# Designing a minibinder against a Cro/C1-type helix-turn-helix protein

The target was a Cro/C1-type helix-turn-helix DNA-binding protein from Rikenellaceae, or possibly one domain of it.

Target sequence: MLKMNISRVLALKGIDNAYTYLKKHGYKHTKAYYLSRSLTQKIDVNDLERICLKLNCTPNDLFEWTPSKPENDIDGHALQSIRRKDAAVGLVKLVQGLPVEQMDEIEKMILEKVRKTAKVKEE

The binder was a 67-residue minibinder with three helices.

Starting design: SNFVDKVTFMSFDDLKRLLKKLKRQLRRAKRRAKKRPTKKVRREIRRLKSEIRHTYIAMINWVIRNQ

Modelled complex:
């Protein structure tokens, strides 16, 4: 099943209550409820663009896929790339729960990753 | 929150500068709280800790987006 999961994108930003966030950002009650619970079945592409611009994300970030039938779980299928394993969500939740004074190892990992990326781009 | 919206669009260099600034402010606020613990200083410390966490989260998201 393919679904639009805005709550996952917001959780990656450290926002645990998608409904409250959406209401504070101009969504009416019903739309905020449907979006926050991944119940949206139809979306206007202009609304999709507006969400992506607001959250600094792409449509790919908003969608996730889980096979509805075993026969649809085809090795190498392009939809496999959006089967969310949520390791990044787990890391964000770790940071939210960690005392600020204990984040030195996480900071070192972040800075090392960025240093490697900058070095590759200069080559 | 308004802070999360702010850091979502910051460059990594701006996030690093912000992180250093927030850490300095937190150290100063902790020293003030030791000398004179007030409700105002406790609120400031909670806010700074929250902002530091969200700055780290924004840095993590920058890494994910730029891999």
């Amino acid at each position: 099943m393919l679904k639009m999961n805005i709550s996952r994108v917001l959780a990656l930003k450290g926002i645990d209550n998608a409904y409250t966030y959406l209401k504070k950002h101009g969504y009416k009650h019903t739309k905020a409820y449907y979006l926050s619970r991944s119940l949206t079945q139809k979306i206007d592409v202009n609304d999709l663009e507006r969400i992506c611009l607001k959250l600094n994300c792409t449509p790919n970030d908003l969608f996730e896929w889980t096979p509805s039938k075993p026969e649809n779980d085809i090795d190498g299928h392009a939809l496999q790339s959006i089967r969310r394993k949520d390791a990044a969500v787990g890391l964000v939740k770790l940071v939210q729960g960690l005392p600020v004074e204990q984040m030195d190892e996480i900071e070192k990992m972040i800075l090392e990753k960025v240093r490697k990326t900058a070095k590759v781009k200069e080559e | 929150s308004n802070f999360v919206d702010k850091v979502t669009f910051m460059s990594f260099d701006d996030l690093k500068r912000l992180l250093k600034k927030l850490k300095r402010q937190l150290r100063r606020a902790k020293r003030r709280a030791k000398k004179r613990p007030t409700k105002k200083v406790r609120r400031e410390i909670r806010r700074l800790k929250s902002e530091i966490r969200h700055t780290y989260i924004a840095m993590i998201n920058w890494v994910i987006r730029n891999q």

The site had two parts. One included target L12 to I15, Y21, H25 and K54 to N56. The other, a largely helical stretch from A88 to T117, mixed hydrophobic side chains with acidic ones such as E101, D104 and E107.

All structures and effects on binding below were computed, and none was measured. Each candidate was made from the working design, the best so far, and compared with it. Mutations always refer to the binder.

## D5->E and I60->A

Against the target, the D5->E, I60->A form was predicted to perform worse than the working design. Binder E5 kept the salt bridge to target K54 and the hydrogen bond to H25, but lost the bond to Y21. The small A60 still touched target L91 but no longer reached I110. Either loss could have mattered.

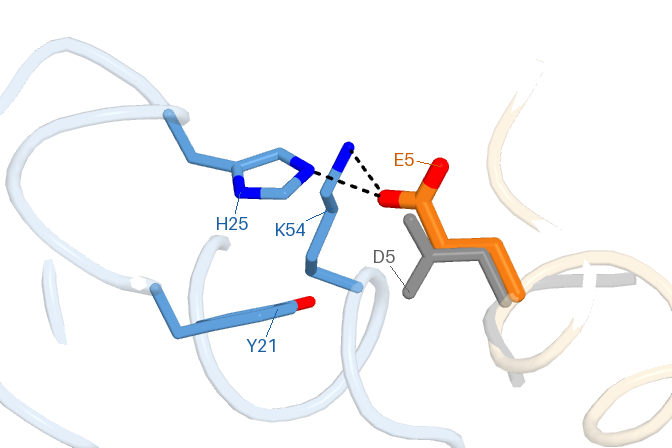
D5->E beside target Y21, H25 and K54, with the old side chain gray, the new one orange and target residues blue. Each close-up shows one of several predicted models, with close polar atoms joined by dashes; the description keeps to bonds found in a majority of the models.

## T38->S, H54->Y, Y56->F and W62->Y

With T38->S, H54->Y, Y56->F and W62->Y, predicted binding held, and the working design stayed. Lacking a hydroxyl, binder F56 gave up the hydrogen bond to target E107 but added packing against I106 and I110, perhaps an even trade. Binder Y54 and Y62 kept their predecessors' partners, target G14 and V114, while loop position 38 had no stable contact.

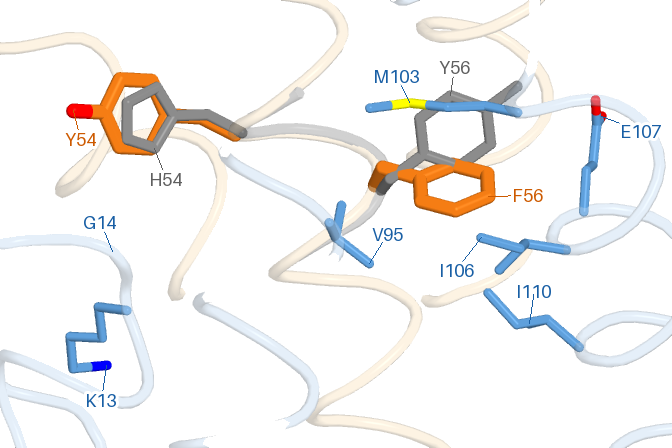
Y56->F and H54->Y near target G14, M103, I106, E107 and I110.

## Y56->V and N61->P

For the Y56->V, N61->P variant, computed affinity held steady, so neither mutation was kept. Binder V56 left target E107 and nestled against M103 and I106. Proline, usually awkward in a helix, removed the hydrogen bond from binder position 61 to the backbone of target L12. A gain at one position may have masked a loss at the other.

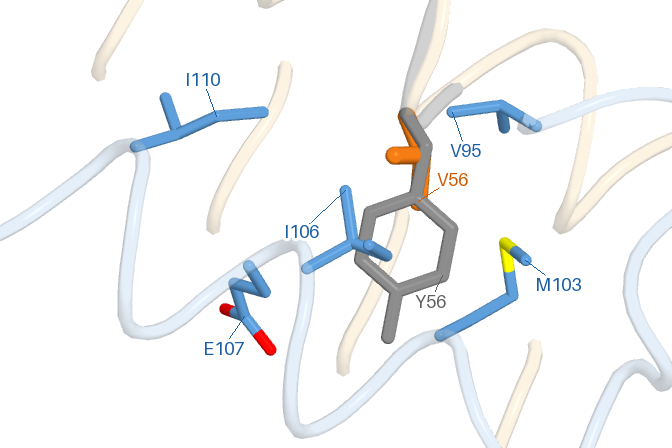
Y56->V among target M103, I106 and E107.

## N2->D, V4->T, K16->I and N61->D

The N2->D, V4->T, K16->I, N61->D form was predicted to outperform the working design and replaced it. Binder D61 exchanged the backbone bond to target L12 for a salt bridge with K13, a plausible but unisolated source of the gain. Binder T4 stayed against target I15, I16 only grazed target L111, and D2 had no steady partner. Binder D5 lost its hydrogen bonds to target Y21 and H25.

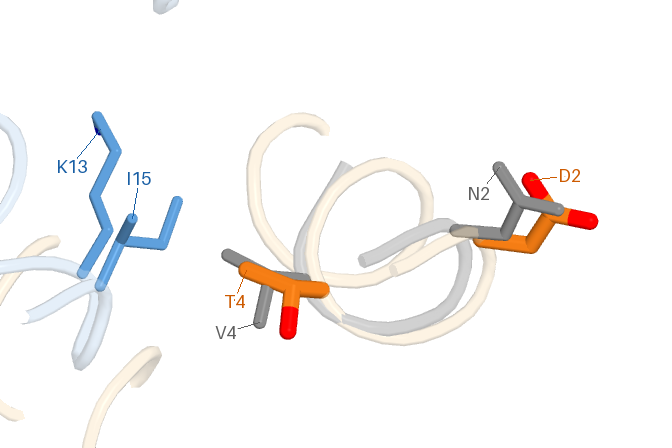
V4->T and N2->D, shown with target K13 and I15.

## R53->K and Y56->V

With R53->K and Y56->V, modelled binding improved, and both were carried forward. Binder R53 had rested on target Q96 and V100 and bonded to the L98 backbone. K53 bonded to the backbones of both Q96 and L98 and lay against M103; a lysine's ammonium group suits exposed carbonyl oxygens. Binder V56 again settled on target M103 and I106, while binder L19 reached E107 and K23 paired with D104.

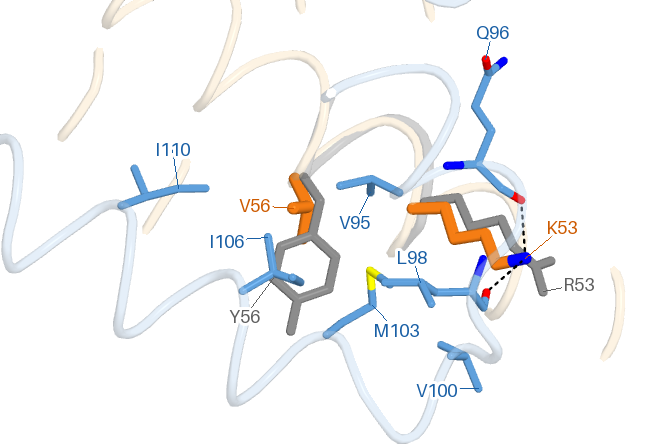
R53->K and Y56->V near target Q96, L98, M103 and I106.

## K53->R and R65->S

For the K53->R, R65->S variant, predicted affinity declined. Arginine at 53 kept the backbone bond to target L98 but lost the one to Q96, along with the M103 contact. Binder R65 had touched target N56 and bonded to its backbone, whereas S65 reached nothing. Removing a positive charge near target K13 apparently did not compensate.

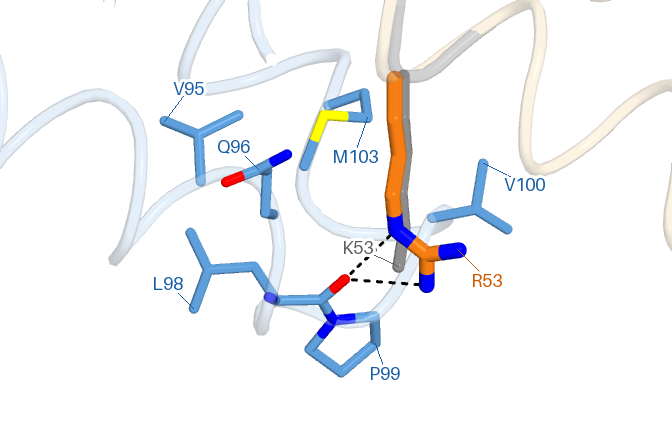
K53->R beside target Q96, L98 and M103.

## K53->R and D61->L

The K53->R, D61->L form was predicted to perform far worse than the working design. Binder R53 shed the same contacts as before. L61 lay against target L12 and K13 but could not form a salt bridge. The larger drop suggested that hydrophobic contact was a poor substitute for that charge pair.

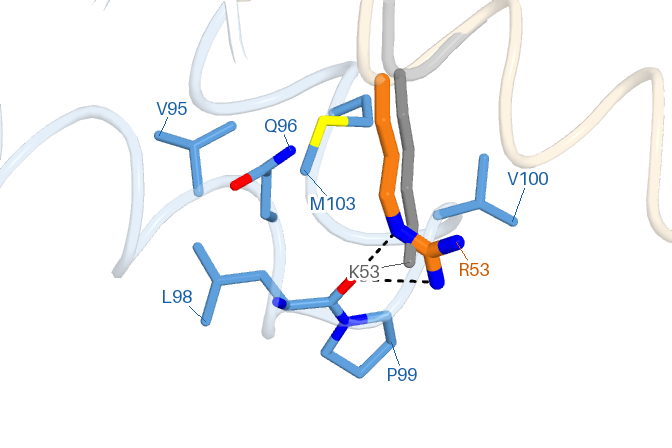
K53->R with target V95, Q96, L98 and M103.

## D5->K, F12->I, L19->F and R65->F

With D5->K, F12->I, L19->F and R65->F, computed binding worsened sharply. Reversing the charge at binder position 5 broke the salt bridge to target K54. Binder I12 touched only target V114, where phenylalanine had also covered I110 and L111. Binder F19 added target M103, and F65 left target N56 for the target's L12 and D61. The cost could not be assigned to one mutation.

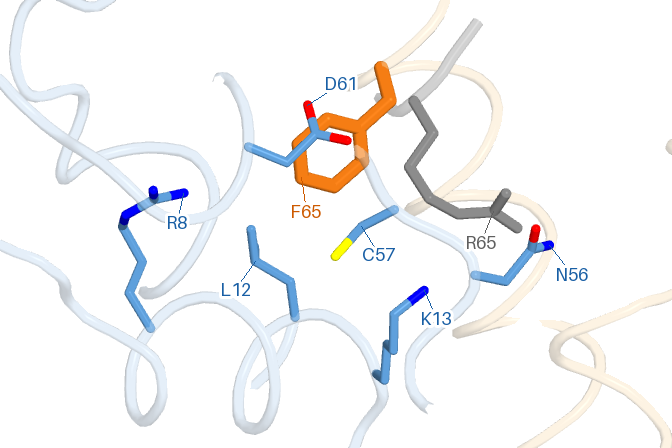
R65->F near target L12, K13, N56 and D61.

## D5->N, T8->S, I57->M and M59->L

For the D5->N, T8->S, I57->M, M59->L variant, predicted affinity fell steeply. Neutral binder N5 lost the pairing with target K54. Binder S8 and M57, both without their predecessors' branching, lost contact with target K13, while L59 stayed on target I110. Weaker engagement of these two lysines was a likely explanation.

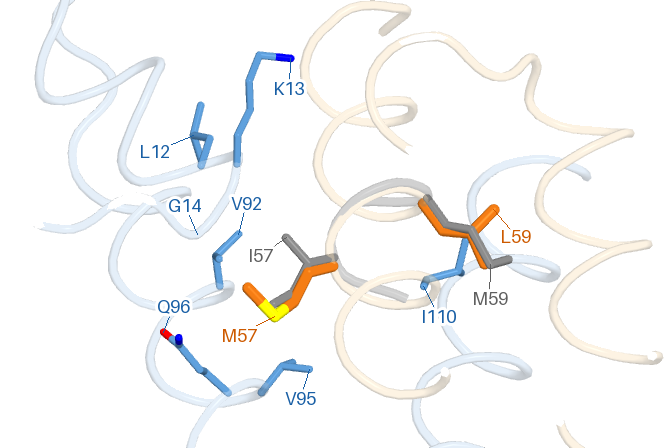
I57->M and M59->L with target K13, V92, Q96 and I110.

## T4->I and V56->F

The T4->I, V56->F form was modelled as binding far worse than the working design. Binder I4 kept target I15 but lost K13. F56 touched target M103 and E107 instead of M103 and I106, and binder I52 came off M103. Phenylalanine had been tolerated in place of tyrosine earlier, but may have fitted less well than the compact valine.

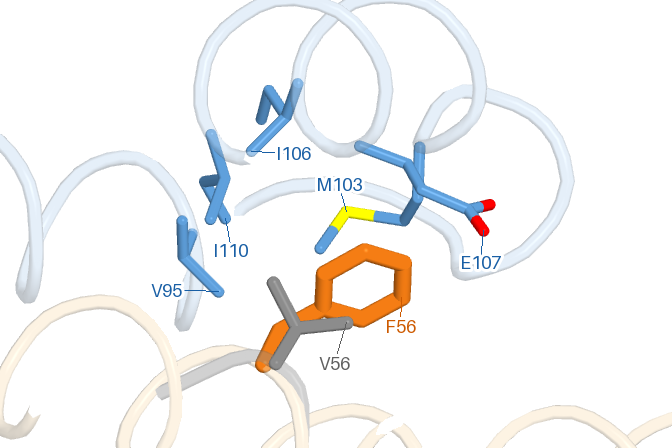
V56->F among target M103, I106 and E107.

## I57->H and D61->N

With I57->H and D61->N, predicted binding worsened greatly. The complex could not be modelled reliably, so the new contacts were unknown. Binder I57 had sat against target K13, V92 and Q96, and D61 had paired with K13. A polar ring and a neutral amide may have undermined both interactions.

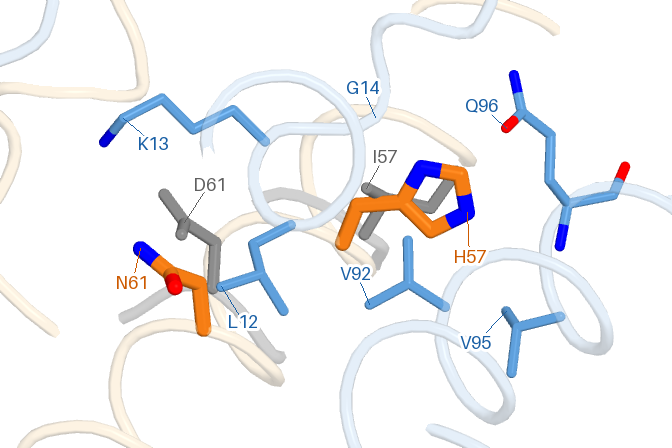
I57->H and D61->N, shown with target K13, V92 and Q96.

## L19->A and I57->A

For the L19->A, I57->A variant, computed affinity dropped sharply. Binder A19 hardly reached target E107, and A57 only brushed target L12, V92 and Q96. Alanine favors helices, but its single methyl group probably left space unfilled where the larger side chains had been.

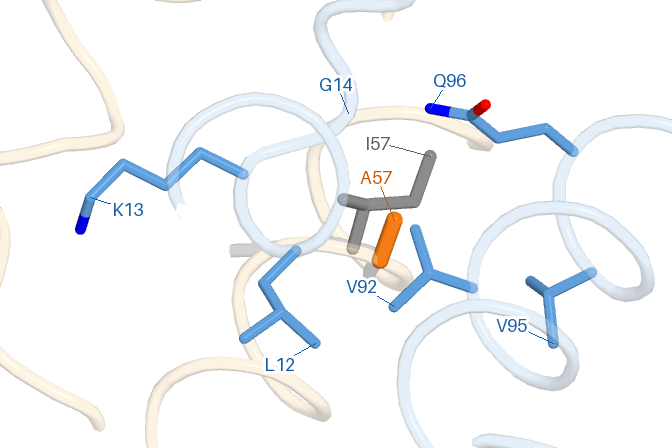
I57->A near target L12, K13, V92 and Q96.

## T8->Q, F12->Y, V56->F and M59->Y

The T8->Q, F12->Y, V56->F, M59->Y form was predicted to fare far worse than the working design. Binder Y12 lost target I110, L111 and V114, perhaps because its hydroxyl suited that hydrophobic patch poorly. Binder Q8 lost target K13, and Y59 left target I110 to bond with E107. F56 added target V95 and E107, but broader contact there did not rescue the candidate.

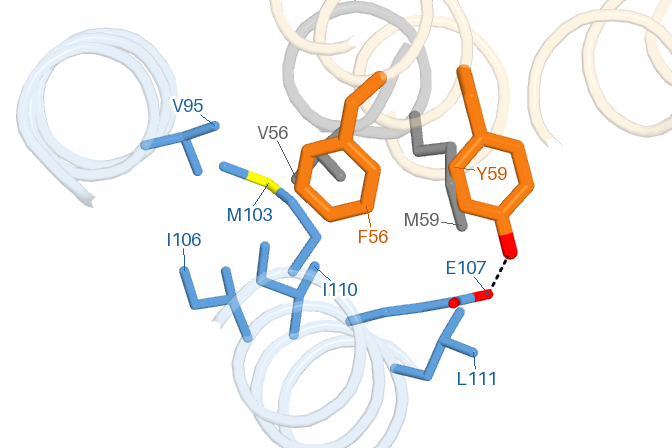
V56->F and M59->Y with target V95, M103, I106, E107 and I110.

## K53->R, H54->F, D61->N and I64->F

With K53->R, H54->F, D61->N and I64->F, modelled binding worsened. Binder R53 retained only its backbone bond to target L98, and N61 swapped the target K13 salt bridge for a backbone bond to L12. Binder F54 sat more firmly on target G14 and F64 stayed on target A88, apparently too little to offset the losses.

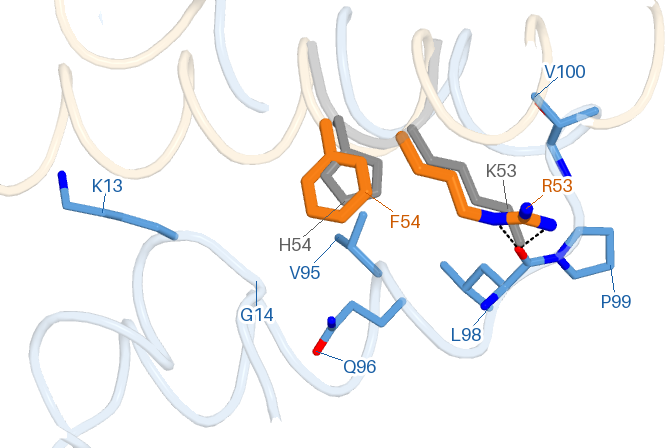
K53->R and H54->F near target G14, Q96 and L98.

## T8->N and K53->D

For the T8->N, K53->D variant, predicted affinity declined steeply. Binder N8 kept threonine's contacts and added hydrogen bonds to target K13 and the L55 backbone. D53 only skimmed target V95, Q96 and M103. A short carboxylate cannot donate hydrogen bonds to the carbonyls that lysine had reached.

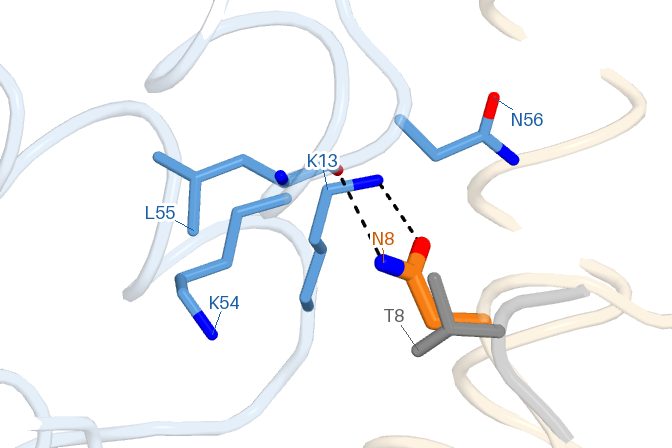
T8->N among target K13, K54, L55 and N56.

## T8->N and K53->R

The T8->N, K53->R form was predicted to perform on a par with the working design and was not adopted. Binder N8 made the same extra bonds, and R53 held the backbone of target L98. This candidate differed from the previous one only at position 53, isolating aspartate as much poorer than arginine there. A long, positive hydrogen-bond donor seemed to suit the site.

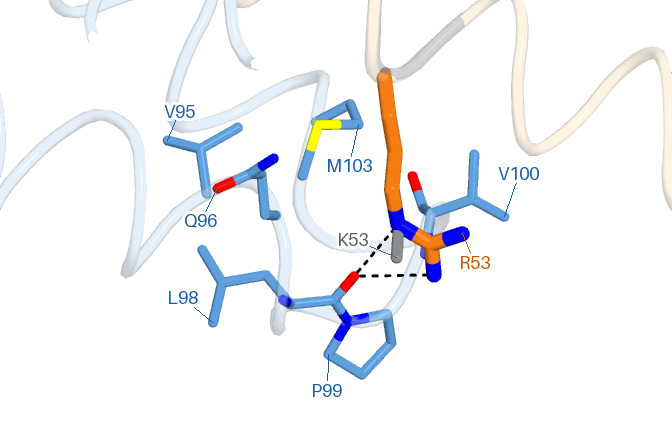
K53->R beside target Q96, L98 and V100.

## V56->Y, I57->T, M59->V and D61->Y

With V56->Y, I57->T, M59->V and D61->Y, computed binding became much weaker. Binder Y56 regained its bond to target E107 but left I106, and T57 bonded to target Q96 while still touching K13 and V92. Binder V59 scarcely reached target I110, and Y61 touched target L12 and K13 without a salt bridge. New hydrogen bonds apparently did not repay the lost packing and charge pairing.

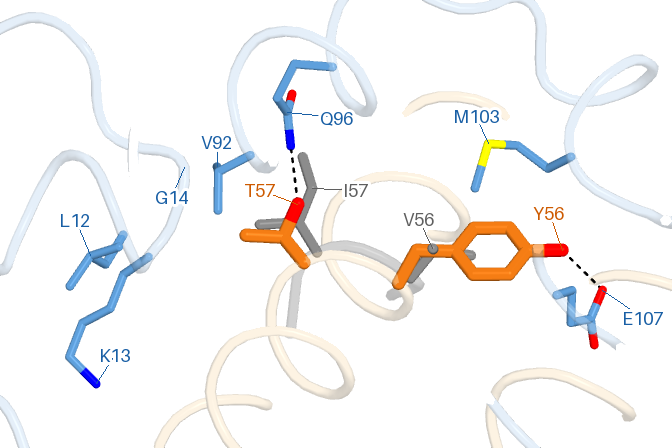
I57->T and V56->Y with target K13, V92, Q96, M103 and E107.

## T4->I and L19->H

For the T4->I, L19->H variant, predicted affinity improved, and it became the working design. Binder L19 had merely rested against target E107, whereas H19 also hydrogen-bonded to it and reached M103. Binder K23 lost its salt bridge to target E107, and I4 again kept target I15 but lost K13. Histidine was the likelier contributor, though it was never tried alone. The result also cast suspicion on V56->F in the earlier pairing with T4->I.

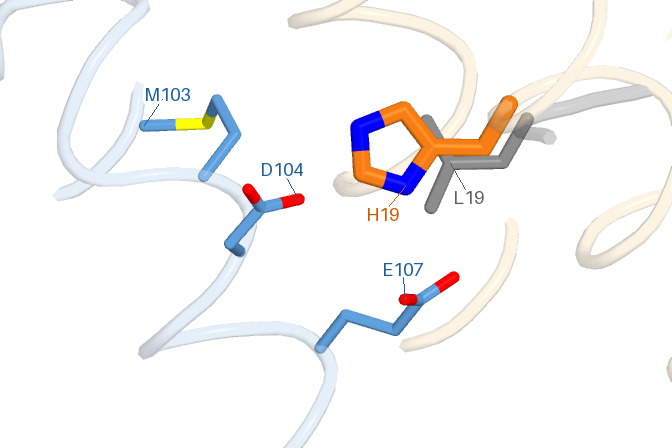
L19->H beside target M103, D104 and E107.

## D5->V and I60->M

The D5->V, I60->M form was predicted to perform worse than the working design. Binder D5 had by then regained its bonds to target Y21 and H25, and valine lost both, along with the K54 salt bridge. Binder M60 added target V92 and V95 to L91 and I110. The polar losses probably outweighed any benefit from that packing.

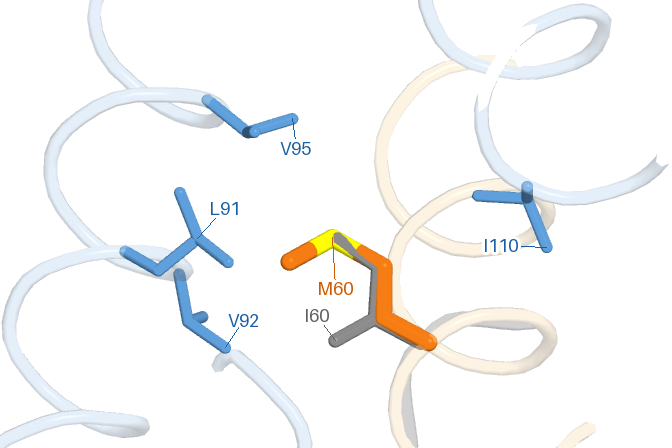
I60->M among target L91, V92, V95 and I110.

## What the predictions favored for this target

The best design carried N2->D, T4->I (originally valine), K16->I, L19->H, R53->K, Y56->V and N61->D. It was predicted to bind far better than the starting design, with a confidently modelled interface.

Final design: SDFIDKVTFMSFDDLIRLHKKLKRQLRRAKRRAKKRPTKKVRREIRRLKSEIKHTVIAMIDWVIRNQ

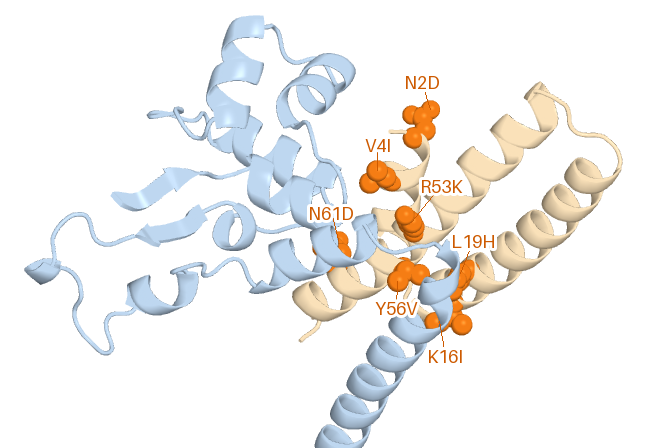
The whole final complex, with the target pale blue, the binder pale orange and side chains that differ from the start as orange spheres.

The predictions favored hydrophobic binder side chains that fitted the target's helical surface: F12 over I110, L111 and V114, a compact V56 against M103 and I106, I57 between K13, V92 and Q96, and I60 on L91 and I110. Around these they favored specific polar partners: binder D5 for target Y21, H25 and K54, D61 for target K13, and H19 for target E107. Binder position 53 needed a long, positive donor for the backbone near target Q96 and L98, with lysine making more contacts than arginine.

The clearest thing to avoid was aspartate at binder position 53. The predictions also argued against losing the acids at 5 and 61, replacing F12 or I57, and exchanging V56 for an aromatic ring, although those mutations always came in company with others.